Q: The target is dephospho-CoA kinase from Candidatus Naiadarchaeales, possibly just one domain of it: MKIIAFVGMPGSGKTLATDFLKEKGISVFRLGDLTDDELKKRKLPRNEENERKIREELRGKFGMQVYADYAVKKLKLLDSKPYVAALDGVRSFEEYSLLKKEFGDDFCAVGLMSGAKIRHSRLHVRPERSLTKEQCVSRDESELKNLNHGSTISMADYHLINEGSDKEHFKREVLALIEKITHHKV

The starting binder is a 124-residue nanobody: QVQLVESGGGLVQAGDSLRLACAASGITFSNSLMGWFRQAPGKEREYIARIGLYGSSTYYADSVKGRYTISRDNAKNTAYLQMNSLKPEDTANYYCAAIDLFDTEQPLTEFAYWGQGTQVTVSS

Folding the sequences together gives this model.
Amino acid sequence: MKIIAFVGMPGSGKTLATDFLKEKGISVFRLGDLTDDELKKRKLPRNEENERKIREELRGKFGMQVYADYAVKKLKLLDSKPYVAALDGVRSFEEYSLLKKEFGDDFCAVGLMSGAKIRHSRLHVRPERSLTKEQCVSRDESELKNLNHGSTISMADYHLINEGSDKEHFKREVLALIEKITHHKV
Amino acid sequence: QVQLVESGGGLVQAGDSLRLACAASGITFSNSLMGWFRQAPGKEREYIARIGLYGSSTYYADSVKGRYTISRDNAKNTAYLQMNSLKPEDTANYYCAAIDLFDTEQPLTEFAYWGQGTQVTVSS
């Protein structure tokens, strides 16, 4: 079973790429389910502030890899292994490193590359959870300084540039790469 | 009833090795992060090691890195701490602890389950 993770800075198209895979019937496992479960147990509302506080707390107490520990368990418990699965929410370099250690060449990270001005524009104009310029800079700094996400992006097995506005072109590029990685038509 | 039972402590000389074991019962061990802590007389409890669910991720405090190795055997519901090149400063009561990452009721605010400890004494 190939395991695909899209990695990249905020606004690089990770959610869009993941949605293309879902449209093709590929199973997606969310690392963020650990945070969602914790919010429910604490009776806290789901918002960016609470999600960030829980992520920082769990990573501080249980390690920067804790979300990947959770994801590895979910993947190893599959009764019937599909030819491909996707992970949503691989962020820290420790998470990447654990997944690479556990799955070797079966784990493939795909780096989505977009210029910072383009990413910030996308995050500002999106219909949900839009960000100011200051919030975009703050989130970029957190990804790089606190999660070492730049190392994850640099170590990714493949890279795709996503700077255009043509979603169908991007979809074709993503799916072609998945076919190359898995040796299966999608 | 969850129980964590440490064993393998004792009196040794500086430079010696010891292997601690933590046997778990009443817990879904394969869902749990396992940690080791130590507390020397008059000192705060120190978080010294942690191992992930399948043994592929580890943490070590700087005070023990390179000398201690944490491991686990999920088939035996047991975590281990191999302690090499022991120093008098390693003298402490050693505790294992566990947290179930898939707990549906208890918040993940701290390690939820603790052993009673095993004494390690390192003479010079």

Where do they meet?

A: On a mostly helical target surface, where Leu34, Leu58, Phe62, Val66 and Tyr70 lie among charged residues. All structures and outcomes here are model predictions, untested by experiment. Numbering is sequential along each chain, not by antibody convention. Each mutant alters the binder and is compared with the parent sequence, the best design so far.

Q: CDR3's Leu101 rests on target Val66. Is Leu101Arg predicted to improve on the parent sequence?

A: No, it is a large step backward, with no reliable pose. A long, charged side chain probably suits this hydrophobic spot poorly.

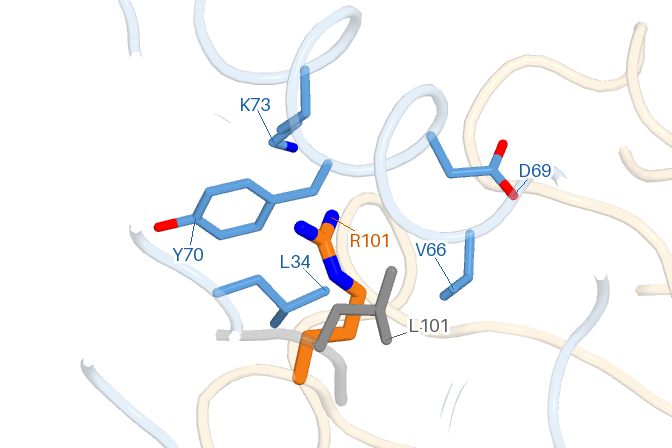
Leu101Arg overlaid on the parent pose near target Val66 and Tyr70, with old side chains gray, new ones orange and target residues blue. In every panel, a dashed line is a polar contact in that particular model; the text goes by what most predictions agree on, which may be fewer bonds.

Q: CDR2's Ser57 touches target Gln65. Would Ser57Asp be expected to mature affinity?

A: No, predicted affinity stays flat, so serine remains. Aspartate keeps the same contact, and its charge apparently adds nothing.

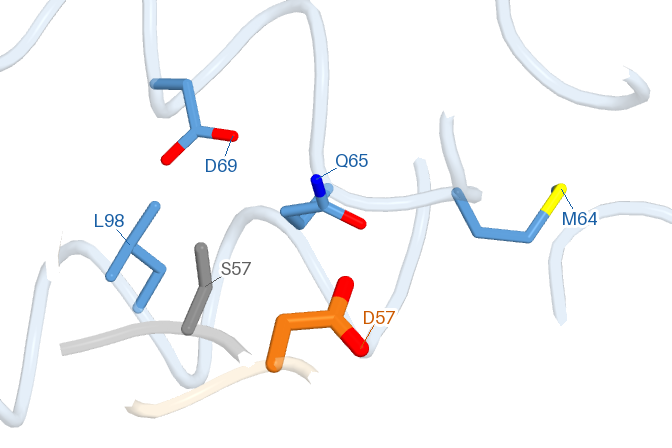
Ser57Asp near target Gln65 and Asp69.

Q: CDR1's Asn31 hydrogen-bonds to target Lys73, CDR2's Tyr54 lies against Val72, Lys73 and Lys76, and CDR3's Leu108 against Glu38 and Leu58. Which way does predicted binding move with Asn31Leu, Tyr54Ala and Leu108Phe?

A: Nowhere, so none is kept. The pose shifts: Ala54 has no steady contact, while Leu31 meets target Asp69 and Lys73, and Phe108 adds Leu34. Gains may offset losses.

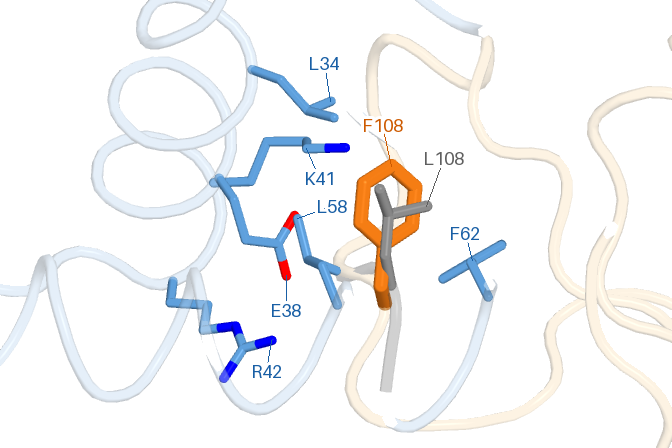
Leu108Phe near target Leu34, Glu38 and Leu58.

Q: CDR3's Phe102 sits against target Tyr70, Lys73 and Lys74. Would predictions prefer Phe102Asp to the parent sequence?

A: No, the parent is predicted to bind far better, and the mutant finds no dependable pose. Despite the lysines' charge, this spot seems to want a ring against their hydrocarbon stems and the tyrosine.

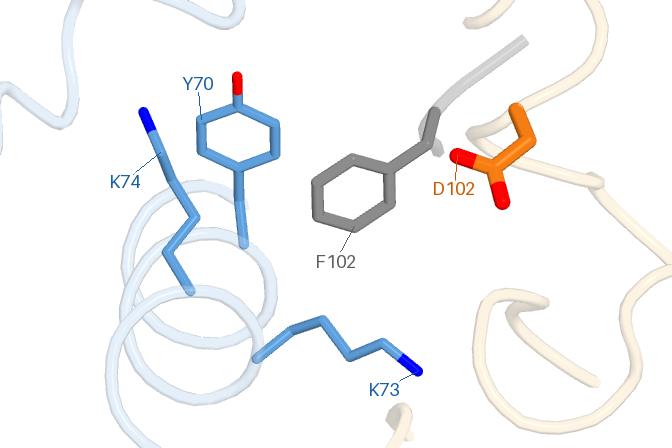
Phe102Asp overlaid on the parent pose beside target Tyr70, Lys73 and Lys74.

Q: CDR2's Arg50 and CDR3's Ile99 both touch target Phe62, and the arginine hydrogen-bonds to its backbone. With Arg50Met and Ile99Val, would the modelled binder hold on more firmly?

A: Yes, more firmly, and this becomes the parent sequence. Both still touch Phe62, and binder Leu101 now also reaches target Leu34, Asp69 and Tyr70. Smaller side chains may let CDR3 settle closer, though neither mutation is isolated.

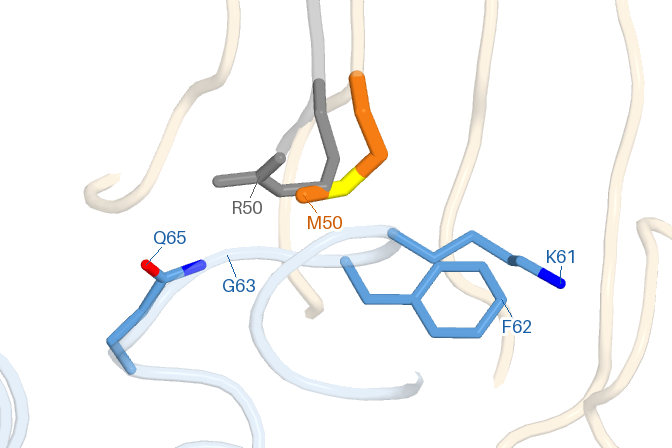
Arg50Met near target Lys61 and Phe62.

Q: CDR2's Gly52 grazes target Asp69, and Leu101 nestles among Leu34, Val66, Asp69 and Tyr70. Do Gly52Thr and Leu101Phe weaken or strengthen the predicted grip?

A: They weaken it greatly. Thr52 meets target Gln65 and Asp69, but Phe101 touches only Phe62 and Val66. The ring may not fit leucine's niche, or threonine may crowd the interface.

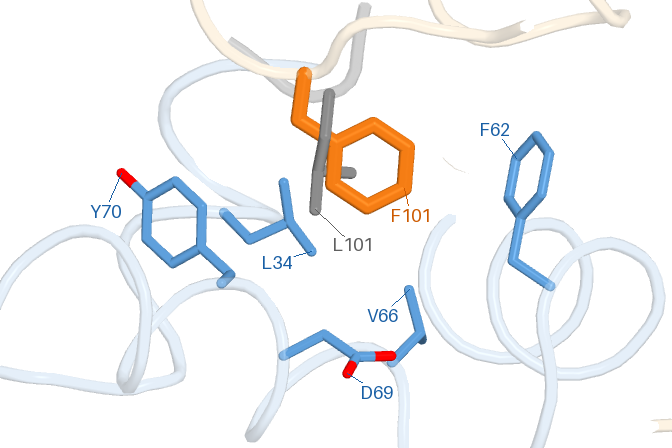
Leu101Phe near target Leu34, Phe62, Val66 and Tyr70.

Q: CDR2's Ser56 touches target Lys101. In CDR3, Pro107 touches Lys41 and Arg42, and Phe111 touches Phe62. Are Ser56Tyr, Pro107Thr and Phe111Leu a predicted improvement?

A: No, a step backward. Tyr56 adds target Leu98, but Thr107 loses Arg42 and Leu111 leaves Phe62, only brushing Lys61. Losing ring-on-ring contact and proline's rigidity may outweigh the gain.

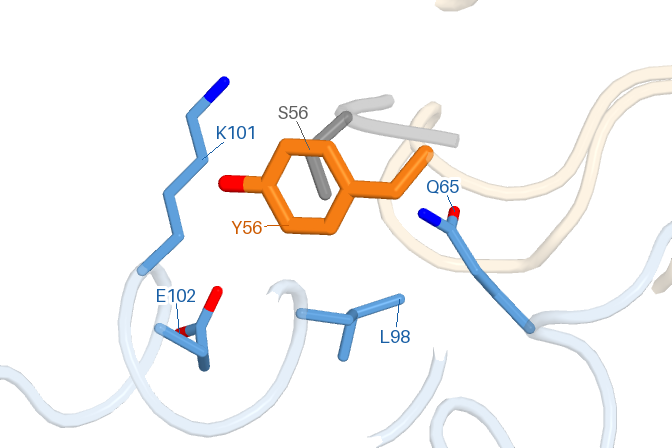
Ser56Tyr near target Leu98 and Lys101.

Q: In CDR1, Asn31 hydrogen-bonds to target Lys73 and Leu33 touches Phe62. Would Asn31Asp with Leu33Ala be expected to mature affinity?

A: No, predicted affinity erodes sharply. Asp31 forms a salt bridge with Lys73, though binder Ser30, Leu53 and Tyr54 lose contacts with that lysine. Ala33 still touches Phe62 but may cover it too thinly.

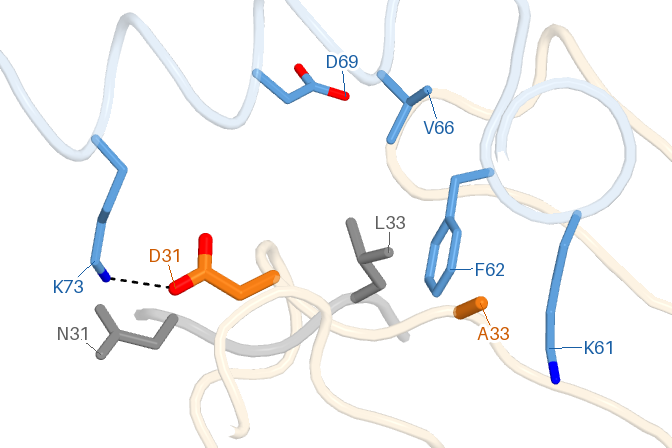
Asn31Asp and Leu33Ala near target Lys73 and Phe62.

Q: Which way does predicted binding move when Leu33, against target Phe62, changes alone through Leu33Ile?

A: Upward, giving a new parent sequence. Isoleucine still touches Phe62, and binder Ser57 loses a hydrogen bond to target Asp69. The contacts don't explain the gain; the branched shape may fit better.

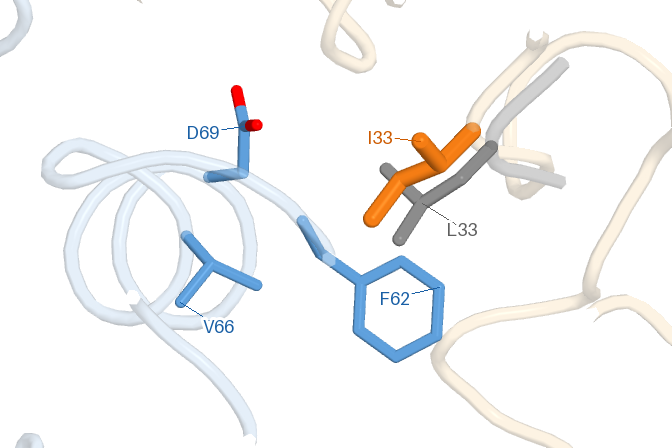
Leu33Ile near target Phe62 and Val66.

Q: In CDR3, Val99 touches target Phe62, Thr104 skims Lys41, and Leu108 lies against Glu38 and Leu58. Would predictions prefer Val99Ile, Thr104Leu and Leu108Thr?

A: No, the parent is predicted to bind better. Ile99 and Leu104 gain no partners, while Thr108 adds a hydrogen bond to target Glu38 and touches Leu58 and Phe62. Polar bonding may not replace leucine's packing, or the extra bulk at 99 may hurt.

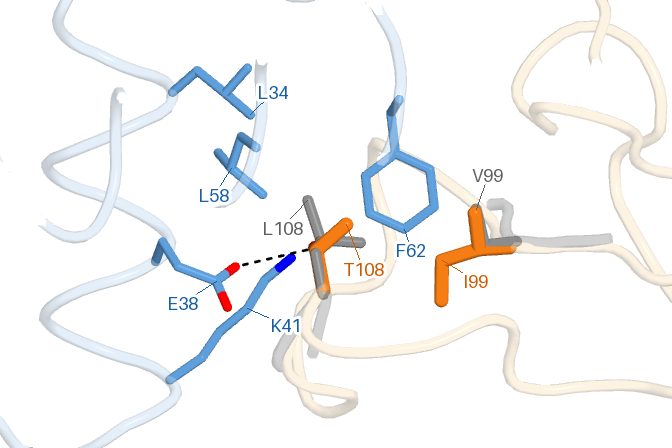
Leu108Thr and Val99Ile near target Glu38, Leu58 and Phe62.

Q: Tyr54 spans target Val72, Lys73, Lys76 and Glu102, Leu101 occupies its niche, and CDR3's Gln106 makes a backbone hydrogen bond to Lys41. With Tyr54Trp, Leu101Glu and Gln106Trp, would the modelled hold be firmer?

A: No, much less firm, with no trustworthy pose. Burying glutamate near target Asp69 is a likely cause, since arginine also fares badly there, but the tryptophans may contribute.

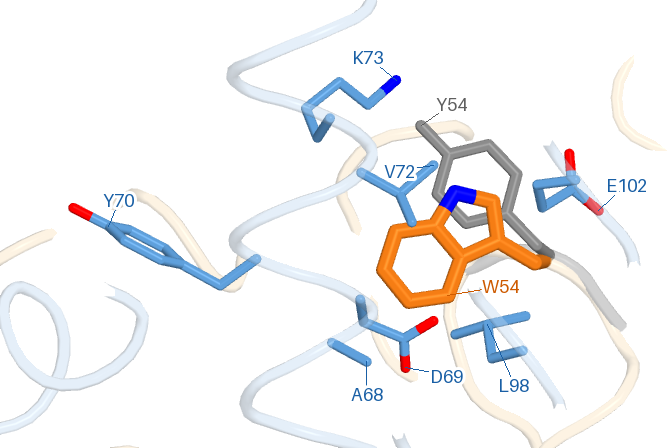
Tyr54Trp overlaid on the parent pose near target Val72, Lys73 and Glu102.

Q: Asn31 hydrogen-bonds to target Lys73, Met50 touches Phe62, and CDR2's Thr58 has no lasting contact. Do Asn31Asp, Met50Asn and Thr58Asn weaken or strengthen the predicted grip?

A: They strengthen it, and all three enter the parent sequence. Asp31 forms a salt bridge with Lys73. Asn50 keeps Phe62 and hydrogen-bonds to target Lys61's backbone, while Asn58 bonds to Gln65 and touches Glu94. These polar matches plausibly share the credit, and they cast suspicion on Ala33 for the earlier setback with Asp31.

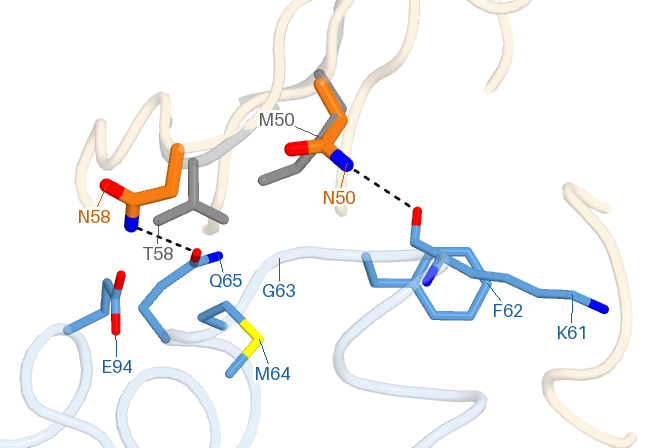
Met50Asn and Thr58Asn near target Lys61, Phe62, Gln65 and Glu94.

Q: Asn50 engages target Lys61 and Phe62, Phe102 lies on Tyr70, Lys73 and Lys74, and Leu108 on Glu38 and Leu58. Are Asn50Thr, Phe102Gln and Leu108Ala a predicted improvement?

A: No, a large step backward, and the pose becomes uncertain. Two large hydrophobic side chains go at once, and the Phe102Asp result suggests that losing the ring could be enough.

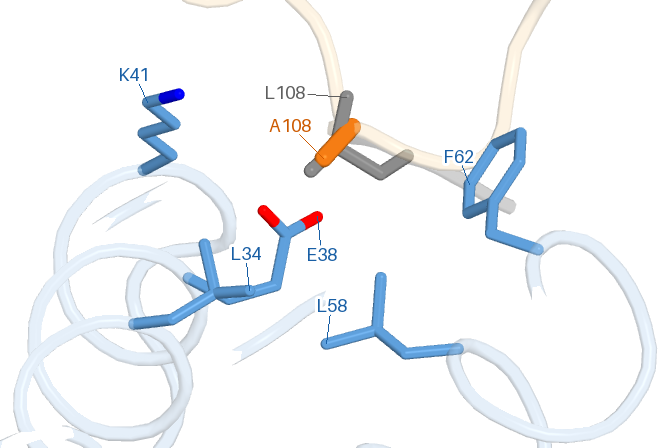
Leu108Ala near target Glu38 and Leu58.

Q: Asp31 pairs with target Lys73, Ser56 touches Gln65, and Leu108 touches Glu38 and Leu58. Would Asp31Tyr, Ser56His and Leu108Lys be expected to mature affinity?

A: No, predicted affinity falls steeply. Tyr31 trades the salt bridge for packing on target Lys73 and Leu77, and His56 meets Leu98 and Lys101. Lys108 pairs with target Asp37 and Glu38, but leaves Leu58 and nears the like-charged Lys41. Its salt bridges apparently cannot cover the losses.

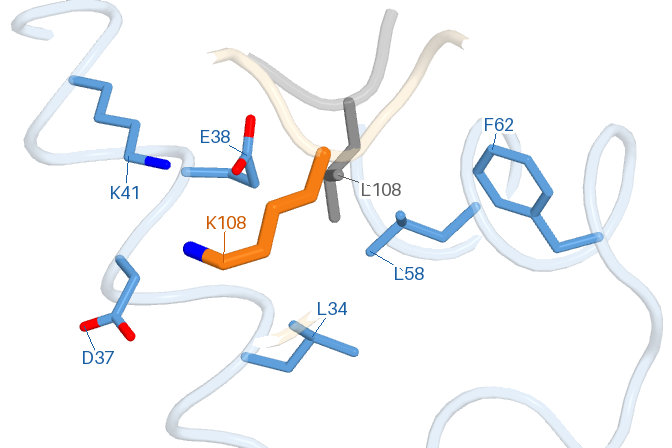
Leu108Lys near target Asp37, Glu38, Lys41 and Leu58.

Q: Tyr54 now contacts target Asp69, Val72, Lys73, Lys76, Leu98 and Glu102. CDR3's Thr109 touches Arg42 and makes a backbone hydrogen bond to Lys61. Which way does predicted binding move with Tyr54Ser and Thr109Asp?

A: Far downward. Ser54 only grazes target Asp69, Leu98 and Glu102, and Asp109 keeps the Lys61 bond but loses Arg42. The missing ring may be responsible, though alanine at 54 is tolerated earlier, with other mutations and a shifted pose.

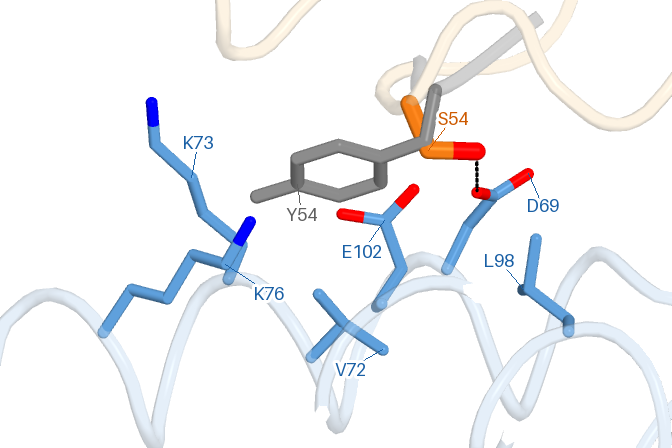
Tyr54Ser near target Val72, Lys73, Lys76 and Leu98.

Q: Which design is best overall?

A: The one carrying Asn31Asp, Leu33Ile, Arg50Asn, Thr58Asn and Ile99Val. It is predicted to bind far better than the start, with a confidently modelled interface: QVQLVESGGGLVQAGDSLRLACAASGITFSDSIMGWFRQAPGKEREYIANIGLYGSSNYYADSVKGRYTISRDNAKNTAYLQMNSLKPEDTANYYCAAVDLFDTEQPLTEFAYWGQGTQVTVSS

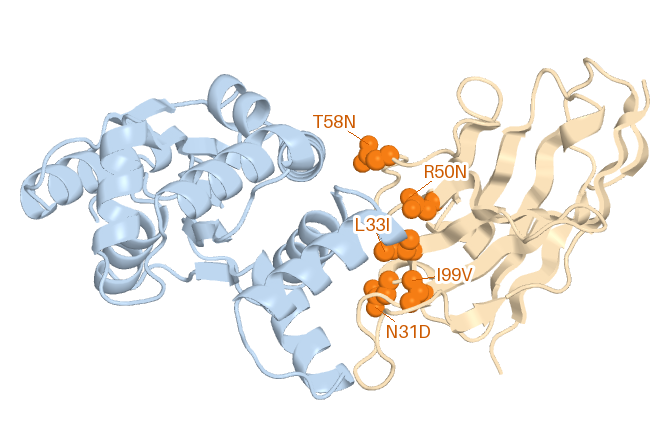
The final complex, with the target pale blue, the binder pale orange and side chains that differ from the start as orange spheres.

Q: What does this target want from a binder?

A: The predictions favor a hydrophobic center. Binder Ile33, Val99 and Phe111 surround target Phe62, with isoleucine preferred to leucine at 33. Leu101 fits among target Leu34, Val66 and Tyr70, and Phe102 lays a ring against Tyr70, Lys73 and Lys74. Position 108 seems to need a large hydrophobic side chain on target Leu58, and tyrosine is the safest choice at 54.

Around that center, they favor short polar residues with matching partners, supported here as a group: Asp31 for target Lys73, Asn50 for the Lys61 backbone and Asn58 for Gln65.

They argue against charge at binder position 101 and a polar replacement for Phe102. More tentatively, avoid extra bulk at 52, 56 or 101, shrinking 33 or 111, and giving up hydrophobic packing for a new salt bridge.